Side-chain choices for a nanobody against an IS30 family transposase

How can one binder satisfy a surface where aromatic rings and small hydrophobic groups lie beside aspartates and a histidine? It must cover the nonpolar parts closely without stranding polar groups away from water or a partner. That is the problem posed by this largely helical site on an IS30 family transposase from Candidatus Microthrix sp.

The target sequence, possibly one domain of the protein: MSAIGHWEGELIIGARNQSAALTLVERSSGLQLAYQLPNDYQADRVIEVLVRWLQDTPAEMCQSLTWDRGTEMAHWEVLANGWGLPVFFCDPHAPWQRPKNENSNRQLRFWFPKGTDLRDYSQADYDHACGVLNAQPRRQYGLQSAGERYAGALACADR

The starting binder, a nanobody (VHH): EVQLVESGGGLVQPGGSLRLSCAASGYTFSTYTEGWYRQAPGKGREFVAAIGYRGLAGYADSVKGRFTISRDNSKNTVYLQMNSLRAEDTAVYYCAAIGSRVSVYVYWGQGTQVTVSS

This is the structural model for those sequences.
Amino acid sequence: MSAIGHWEGELIIGARNQSAALTLVERSSGLQLAYQLPNDYQADRVIEVLVRWLQDTPAEMCQSLTWDRGTEMAHWEVLANGWGLPVFFCDPHAPWQRPKNENSNRQLRFWFPKGTDLRDYSQADYDHACGVLNAQPRRQYGLQSAGERYAGALACADR
Amino acid sequence: EVQLVESGGGLVQPGGSLRLSCAASGYTFSTYTEGWYRQAPGKGREFVAAIGYRGLAGYADSVKGRFTISRDNSKNTVYLQMNSLRAEDTAVYYCAAIGSRVSVYVYWGQGTQVTVSS
């Protein structure tokens, strides 16, 4: 049993540390999302993408965001104060707090190998890759996918 | 109305090659990711490869470098070229049409058998 709407976020880094993609995992369902970061991955770009994510996400699924520490999240208060989304930062001495996000990012590398420029992939490319990951039947969930679990949880929350 | 029809399966020797095809109908081909999955006896269905409408392809580690997925949008068809086949590649191969992003629904074909044996 897991509460819905709690997300883990981080960056995956491209070739020569010159590009990144923003990844988000919803803890209860395992749903993975990925976003293009145009140009760079400084705090202004990261917060612009996170605001877009909030605009695209049902309110019932916007309960919290957990992020590891990094200068890319310097503008986190926009989310907390402007959008009412609690933001939490991981303890740097507790890497086990992020195991689901790290596992999901490993699977994304099937699509976006290390050594590529992550700015060269479109948002549609990230959406297609995530669609495949989110459609994977999971034996531990009775062959439900993360997408099925996410949609089912959202439908129940409307009641 | 959604139909995915696989073909091209068969018996091959280790090291051999096989090309699978999947003819799609009943949906807008360009709005879905096309994929191949496989299932060996007594095991769960596993991802093999998928390709987006823009041509970006993803491969499972076990097949990368040996298998190539492609699509021909003029024929509403997706292909899996399988080279350097091994006994562990023996499975029923399923074509899939996969939604983007959240991906609540997957459409499945009936499957085609691939057997790699001496």
């Amino acid at each position: 049993m897991s509460a819905i709407g709690h997300w883990e976020g981080e960056l995956i880094i491209g070739a020569r540390n010159q590009s990144a993609a923003l990844t988000l995992v919803e803890r209860s369902s395992g749903l993975q999302l990925a976003y293009q970061l145009p140009n760079d991955y400084q705090a202004d770009r990261v917060i612009e993408v996170l605001v877009r994510w909030l605009q695209d996400t049902p309110a019932e699924m916007c309960q919290s965001l957990t992020w590891d520490r990094g200068t890319e999240m310097a503008h986190w208060e926009v989310l907390a104060n402007g959008w009412g989304l609690p933001v939490f930062f991981c303890d740097p001495h507790a890497p086990w707090q992020r195991p689901k996000n790290e596992n999901s990012n490993r699977q994304l590398r099937f699509w976006f190998p290390k050594g590529t420029d992550l700015r060269d992939y479109s948002q549609a490319d990230y959406d297609h890759a995530c669609g495949v990951l989110n459609a994977q039947p999971r034996r531990q969930y009775g062959l439900q996918s993360a997408g099925e679990r996410y949609a089912g949880a959202l439908a129940c929350a409307d009641r | 109305e959604v139909q995915l029809v696989e073909s091209g399966g068969g018996l091959v020797q280790p090291g051999g090659s096989l090309r699978l095809s999947c003819a799609a109908s009943g949906y807008t081909f360009s709005t879905y990711t096309e994929g191949w999955y496989r299932q060996a006896p007594g095991k769960g269905r596993e991802f093999v490869a998928a390709i987006g409408y823009r041509g970006l392809a993803g491969y499972a580690d076990s097949v990368k470098g040996r298998f190539t997925i492609s699509r021909d949008n003029s024929k509403n068809t997706v292909y899996l070229q399988m080279n350097s086949l091994r006994a562990e590649d023996t499975a029923v191969y399923y074509c899939a049409a996969i939604g983007s992003r959240v991906s609540v629904y997957v459409y499945w074909g009936q499957g085609t058998q691939v057997t790699v044996s001496s």

Every structure and binding outcome here is a computational prediction, and none comes from an assay. Numbering runs sequentially along each chain rather than following an antibody scheme. Each trial makes substitutions in the parent, the best binder so far, whose three binding loops, CDR1 to CDR3, stand on a supporting framework.

Trial 1. Q: In CDR2, Gly52 only grazes target His128. Does binding survive G52L intact? A: Yes, and it is predicted to improve, so this variant becomes the parent. Leu52 rests against target Trp111, Asp125, His128 and Ala129. In the framework, Phe47 gains contact with target Phe110 and Trp111, while Asp61 leaves that phenylalanine. Leucine probably fills a space that glycine leaves empty.

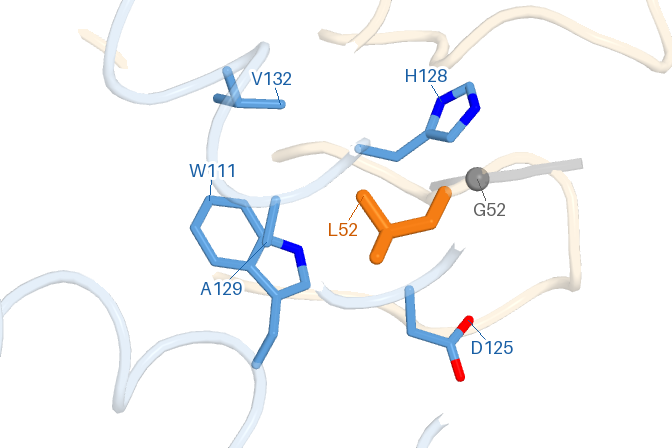
G52L beside target Trp111, Asp125, His128, Ala129 and Val132, with the old residue gray, the new side chain orange and target residues blue. Only one of the repeated predictions is pictured each time, with dashes for its possible hydrogen bonds; the text follows the consensus of the predictions, so the two can differ.

Trial 2. Q: Ile98 in CDR3 lies against target Val132. Does I98S favour binding or disfavour it? A: It strongly disfavours predicted binding, and the parent stays. No reliable bound arrangement emerges. A small, polar serine is presumably a poor replacement for the hydrocarbon that covers the target's valine.

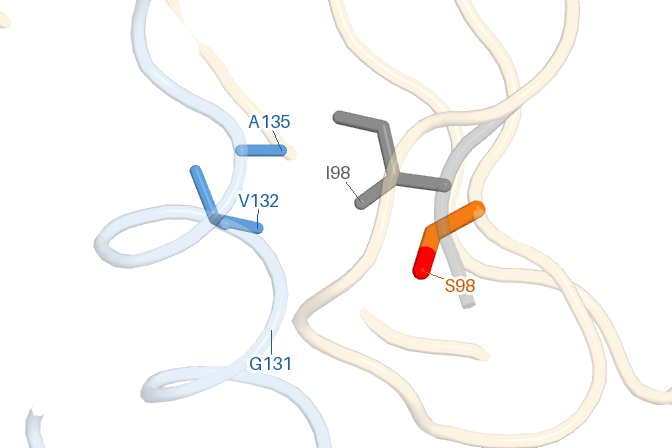
I98S, overlaid on the parent's pose, with target Gly131, Val132 and Ala135.

Trial 3. Q: Binder Leu52 touches target Trp111, Asp125, His128 and Ala129. How is L52V expected to bind relative to the parent? A: Binding is likely much impaired, so leucine stays. The variant cannot be placed on the target with confidence. Valine is hydrophobic too, but shorter and branched nearer the backbone, suggesting that this position needs leucine's reach and shape.

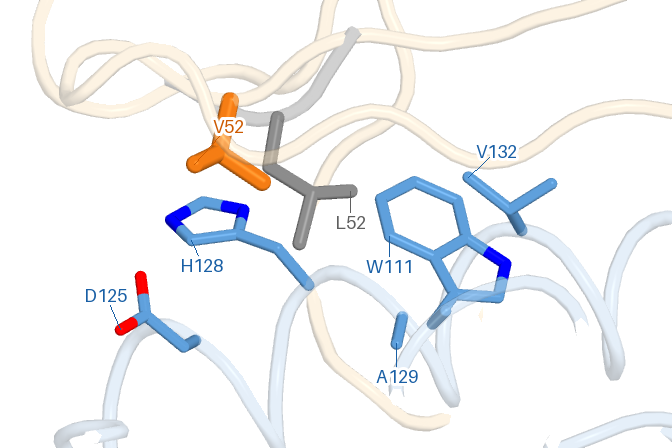
L52V with target Trp111, Asp125, His128, Ala129 and Val132.

Trial 4. Q: Ser100 in CDR3 sits against target Asp127 and His128. Does S100T leave affinity intact? A: No, predicted affinity drops sharply, and the substitution is discarded. Threonine touches the same pair, but binder Phe47 loses target Trp111 and binder Val106 loses target Ala135. The local contacts do not explain the drop; perhaps the added methyl shifts how the whole binder sits.

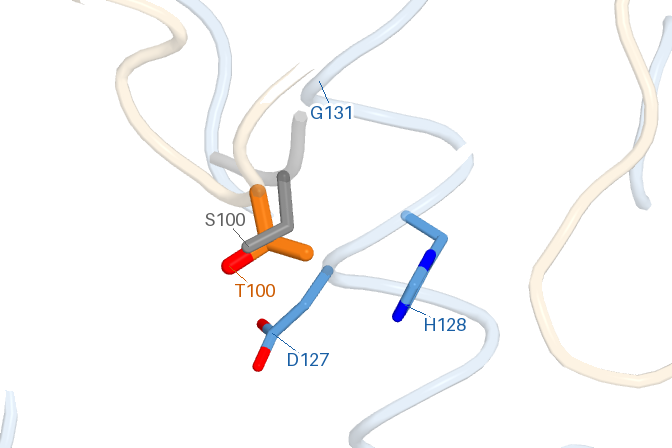
S100T with target Asp127, His128 and Gly131.

Trial 5. Q: In CDR2, Arg54 forms a salt bridge with target Asp125, and Gly58 brushes target Phe110 and Trp111. Does R54L+G58V improve binding? A: No, it makes modelled binding far worse, and neither substitution is kept. There is no dependable complex to inspect. Losing the charge pair or crowding the aromatic rings could be responsible, and this trial cannot separate the two.

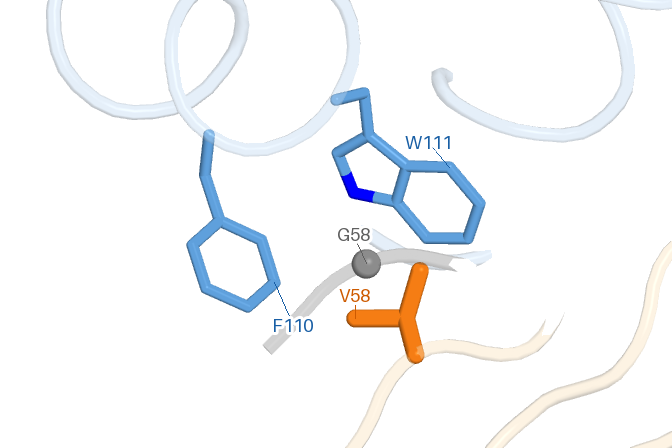
G58V with target Phe110 and Trp111.

Trial 6. Q: Thr33 in CDR1 hydrogen-bonds to target His128 and touches target Val132, while Val104 in CDR3 meets target Ala151. What happens to affinity with T33S+V104L? A: Predicted affinity rises, and both substitutions enter the parent. Ser33 keeps the hydrogen bond without the valine contact, and Leu104 only skims the alanine. Framework Tyr37 and Lys43 gain contacts along target Val132, Gln136 and Arg139, while binder Ser100 and Arg101 lose some around target Asp127. The binder may settle more comfortably, but this trial alone credits neither substitution.

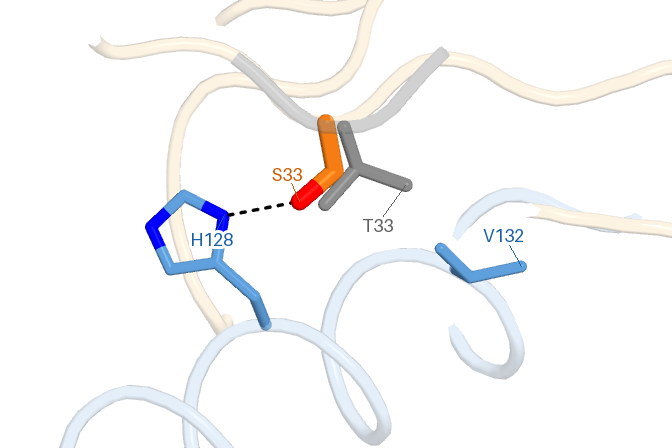
T33S with target His128 and Val132.

Trial 7. Q: Binder Gly58 lies just within reach of target Phe110 and Trp111. Does binding survive G58R intact? A: No, it is predicted to weaken greatly, so glycine remains. No convincing binding mode is found. There may be too little room for arginine beside the rings, or the backbone may need a conformation that glycine adopts most easily.

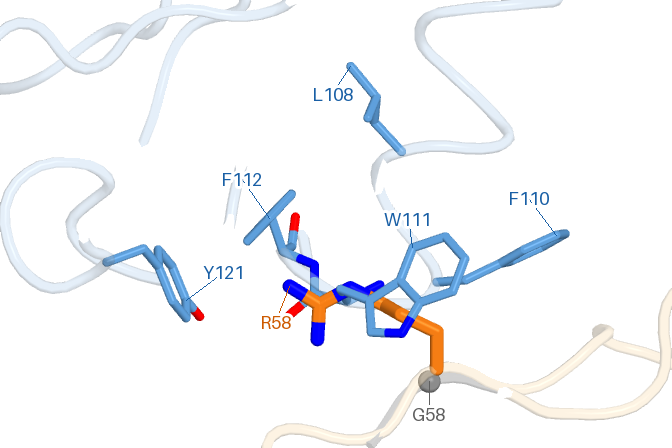
G58R, overlaid on the parent's pose, with target Leu108, Phe110, Trp111, Phe112 and Tyr121.

Trial 8. Q: Ser103 in CDR3 hydrogen-bonds to the target backbone at Gly131 and Ala135 and rests on target Asn134 and Ala135; binder Gly58 grazes the aromatic pair. Does G58I+S103R favour binding or disfavour it? A: It heavily disfavours computed binding, and the parent stands. The variant's placement is uncertain. Both substitutions put bulk where a small residue approaches the target, so either could obstruct the fit.

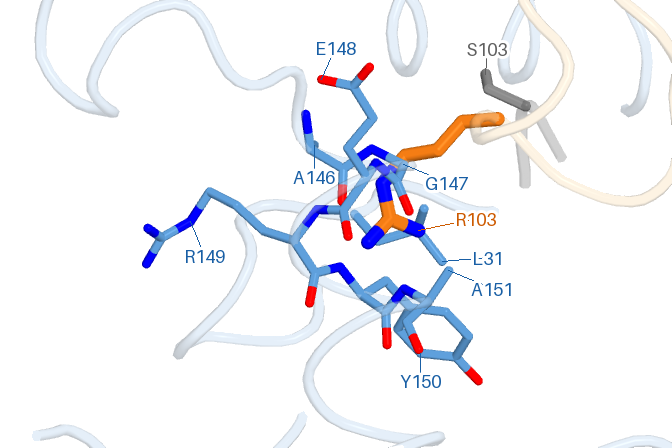
S103R, overlaid on the parent's pose, with target Leu31 and Ala146 through Ala151.

Trial 9. Q: Leu56 in CDR2 nestles among target Trp111, Phe112, Tyr121 and Asp125. What is expected of L56V relative to the parent? A: Binding is likely severely impaired, so leucine is retained. Of those partners, valine reaches only Trp111. Binder Tyr37 and Lys43 also lose hydrogen bonds, though new contacts form elsewhere. The shorter side chain probably cannot span the aromatic cluster.

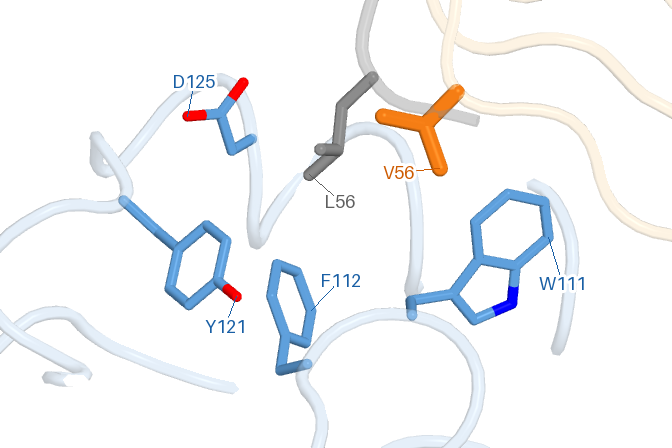
L56V with target Trp111, Phe112, Tyr121 and Asp125.

Trial 10. Q: Tyr53 in CDR2 leans on target Ala124 and His128. Does Y53P leave affinity unchanged? A: No, predicted affinity actually increases, and proline is carried forward. Pro53 keeps the histidine contact, binder Arg54 lies closer against target Asp125, and binder Ser100 regains target Asp127 and His128. The framework contacts gained in trial 6 disappear. Proline restricts the backbone and may hold CDR2 in a shape suited to this helix.

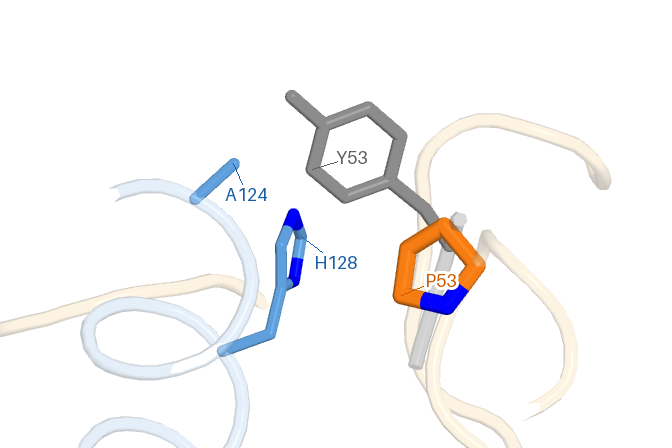
Y53P with target Ala124 and His128.

Trial 11. Q: Binder Ser33 hydrogen-bonds to target His128. Does S33G improve binding? A: No, predicted binding becomes much worse, and serine stays. Glycine scarcely meets the histidine, although binder Thr31 gains a backbone hydrogen bond to it. Framework Phe47 loses target Phe110 and Trp111, and framework Arg45 loses its backbone hydrogen bond to target Gln136. The serine hydroxyl plausibly helps position the wider interface.

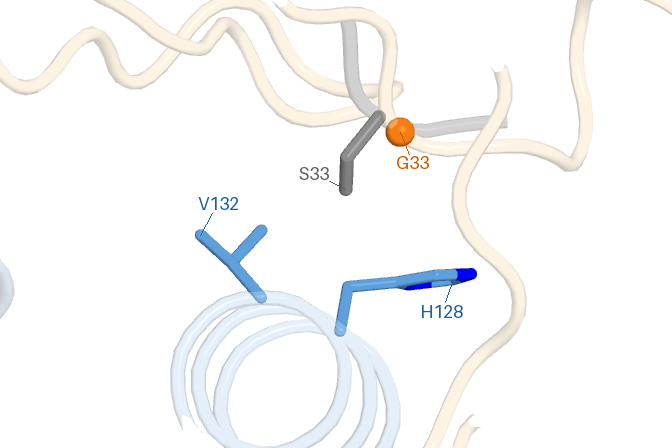
S33G with target His128 and Val132.

Trial 12. Q: Binder Gly58 still makes only glancing contact with target Phe110 and Trp111. What happens to affinity with G58D? A: Computed affinity falls steeply, and the parent is unchanged. Aspartate presses on both rings, while binder Phe47 loses them and binder Arg45 loses target Gln136. A carboxylate is costly to remove from water, and here it seems to displace a better-suited aromatic partner.

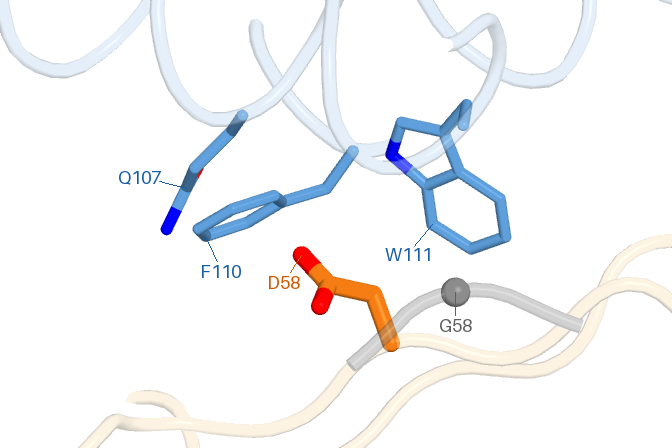
G58D with target Gln107, Phe110 and Trp111.

Trial 13. Q: Binder Arg54 lies against target Asp125 and pairs with its charge. Does binding survive R54G intact? A: Yes, it is predicted to remain about intact, but without a gain the parent stays. Glycine makes no lasting contact, and binder Arg45 again loses target Gln136. The salt bridge appears dispensable, perhaps because water competes for both charges. This casts suspicion on G58V in trial 5, although R54L is untested alone.

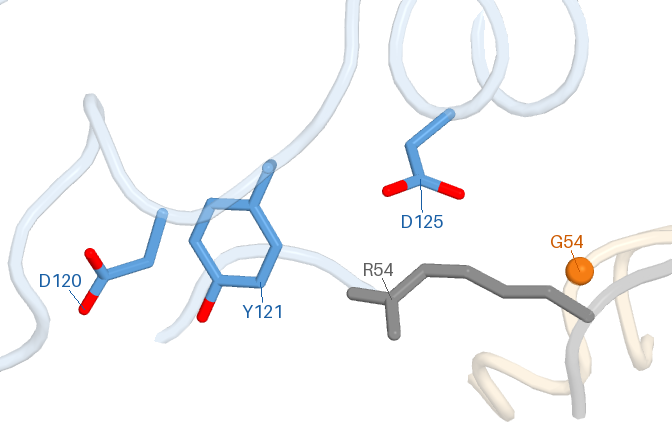
R54G with target Asp120, Tyr121 and Asp125.

Trial 14. Q: Tyr105 in CDR3 has no consistent partner on the target. Does Y105L favour binding or disfavour it? A: Neither, it seems from the prediction, and tyrosine remains. Leucine finds no partner either, so this side chain probably lies outside the working interface.

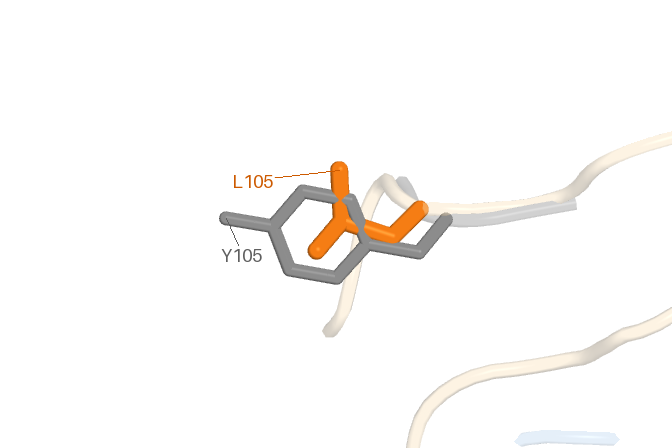
Y105L, with no target residue near enough to draw.

Trial 15. Q: Ala57 in CDR2 brushes target Phe110 and Trp111, while binder Ser100 rests on target Asp127 and His128. How is A57E+S100N expected to compare with the parent? A: Binding is likely comparable, and the pair is not adopted. Glu57 still only brushes the rings, and Asn100 lightly meets target Asp127 and Gly131. Binder Leu56 loses target Trp111 and Phe112, and binder Ile98 loses target Val132. New framework hydrogen bonds to target Val132 and Gln136 may compensate.

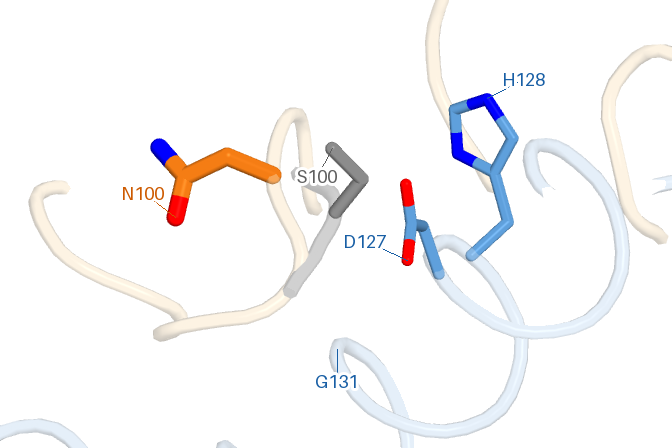
S100N with target Asp127, His128 and Gly131.

Trial 16. Q: In this parent, Leu104 lies against target Ala151. Does L104K leave affinity intact? A: Yes, predicted affinity is essentially intact, and the parent is kept. Lysine preserves the contact, presumably through its hydrocarbon stem, leaving its charged tip in water.

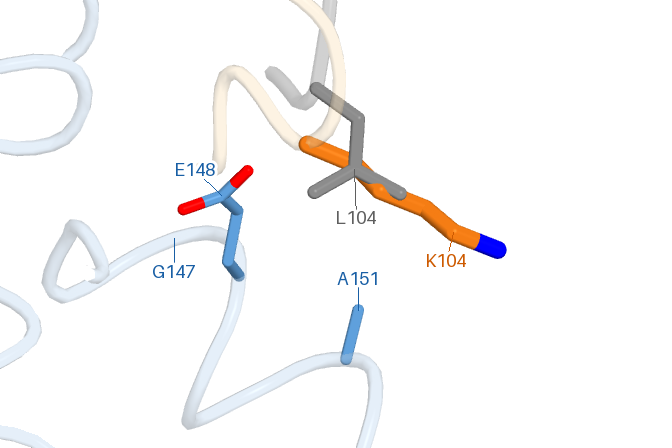
L104K with target Gly147, Glu148 and Ala151.

Trial 17. Q: Does L104V, which returns that same neighbour of target Ala151 to its starting identity, improve binding? A: No, it is predicted to be roughly neutral, so leucine stays. Valine only skims target Gly147, Glu148 and Ala151. Since the reversal matters little, T33S probably supplies the gain in trial 6, though the binder now also carries Pro53.

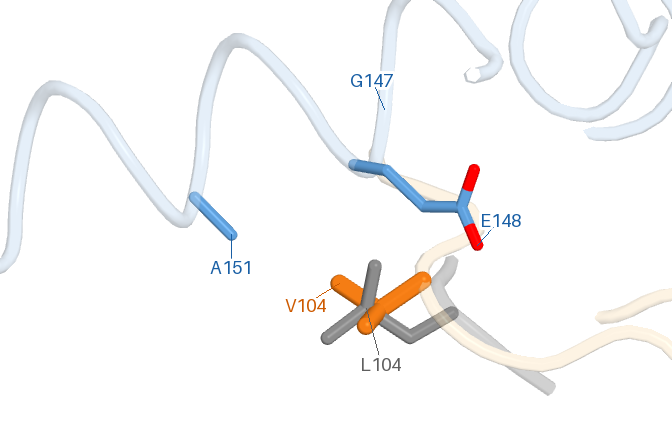
L104V with target Gly147, Glu148 and Ala151.

The best design is the one from trial 10, carrying T33S+G52L+Y53P+V104L. It is predicted to bind far better than the start, and its interface is modelled with confidence.

Its sequence: EVQLVESGGGLVQPGGSLRLSCAASGYTFSTYSEGWYRQAPGKGREFVAAILPRGLAGYADSVKGRFTISRDNSKNTVYLQMNSLRAEDTAVYYCAAIGSRVSLYVYWGQGTQVTVSS

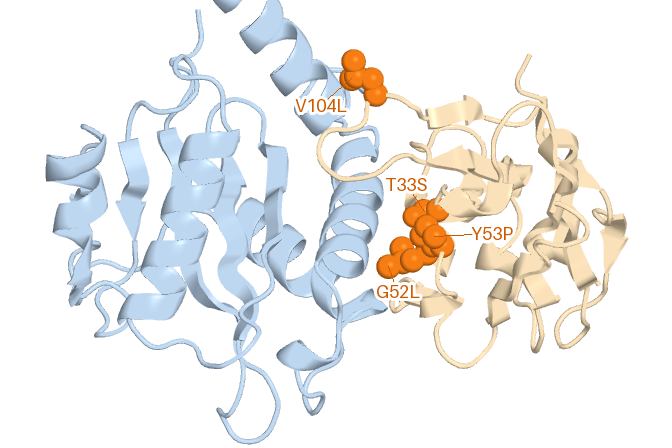
The whole final complex, with the target pale blue, the binder pale orange and side chains that differ from the start as orange spheres.

What, then, does this target want? The predictions favour hydrophobic side chains long enough to cover its aromatic cluster and the neighbouring helix. Binder Leu52 spans target Trp111 and His128, binder Leu56 reaches target Trp111, Phe112 and Tyr121, and binder Ile98 covers target Val132. Framework Phe47 is never substituted, but its loss of aromatic contact accompanies several large setbacks. Around target His128, the predictions favour a small hydrogen-bonding serine at binder position 33 and proline at 53. Binder Arg101 and Val102 extend the interface onto the target's strands, though their importance is untested.

The predictions also favour keeping glycine at binder position 58. They argue against valine at 52 or 56, serine at 98, glycine at 33 and threonine at 100, although asparagine at 100 is tolerated alongside A57E. Binder positions 54, 104 and 105 look more forgiving, since the substitutions made singly there leave predicted binding about the same.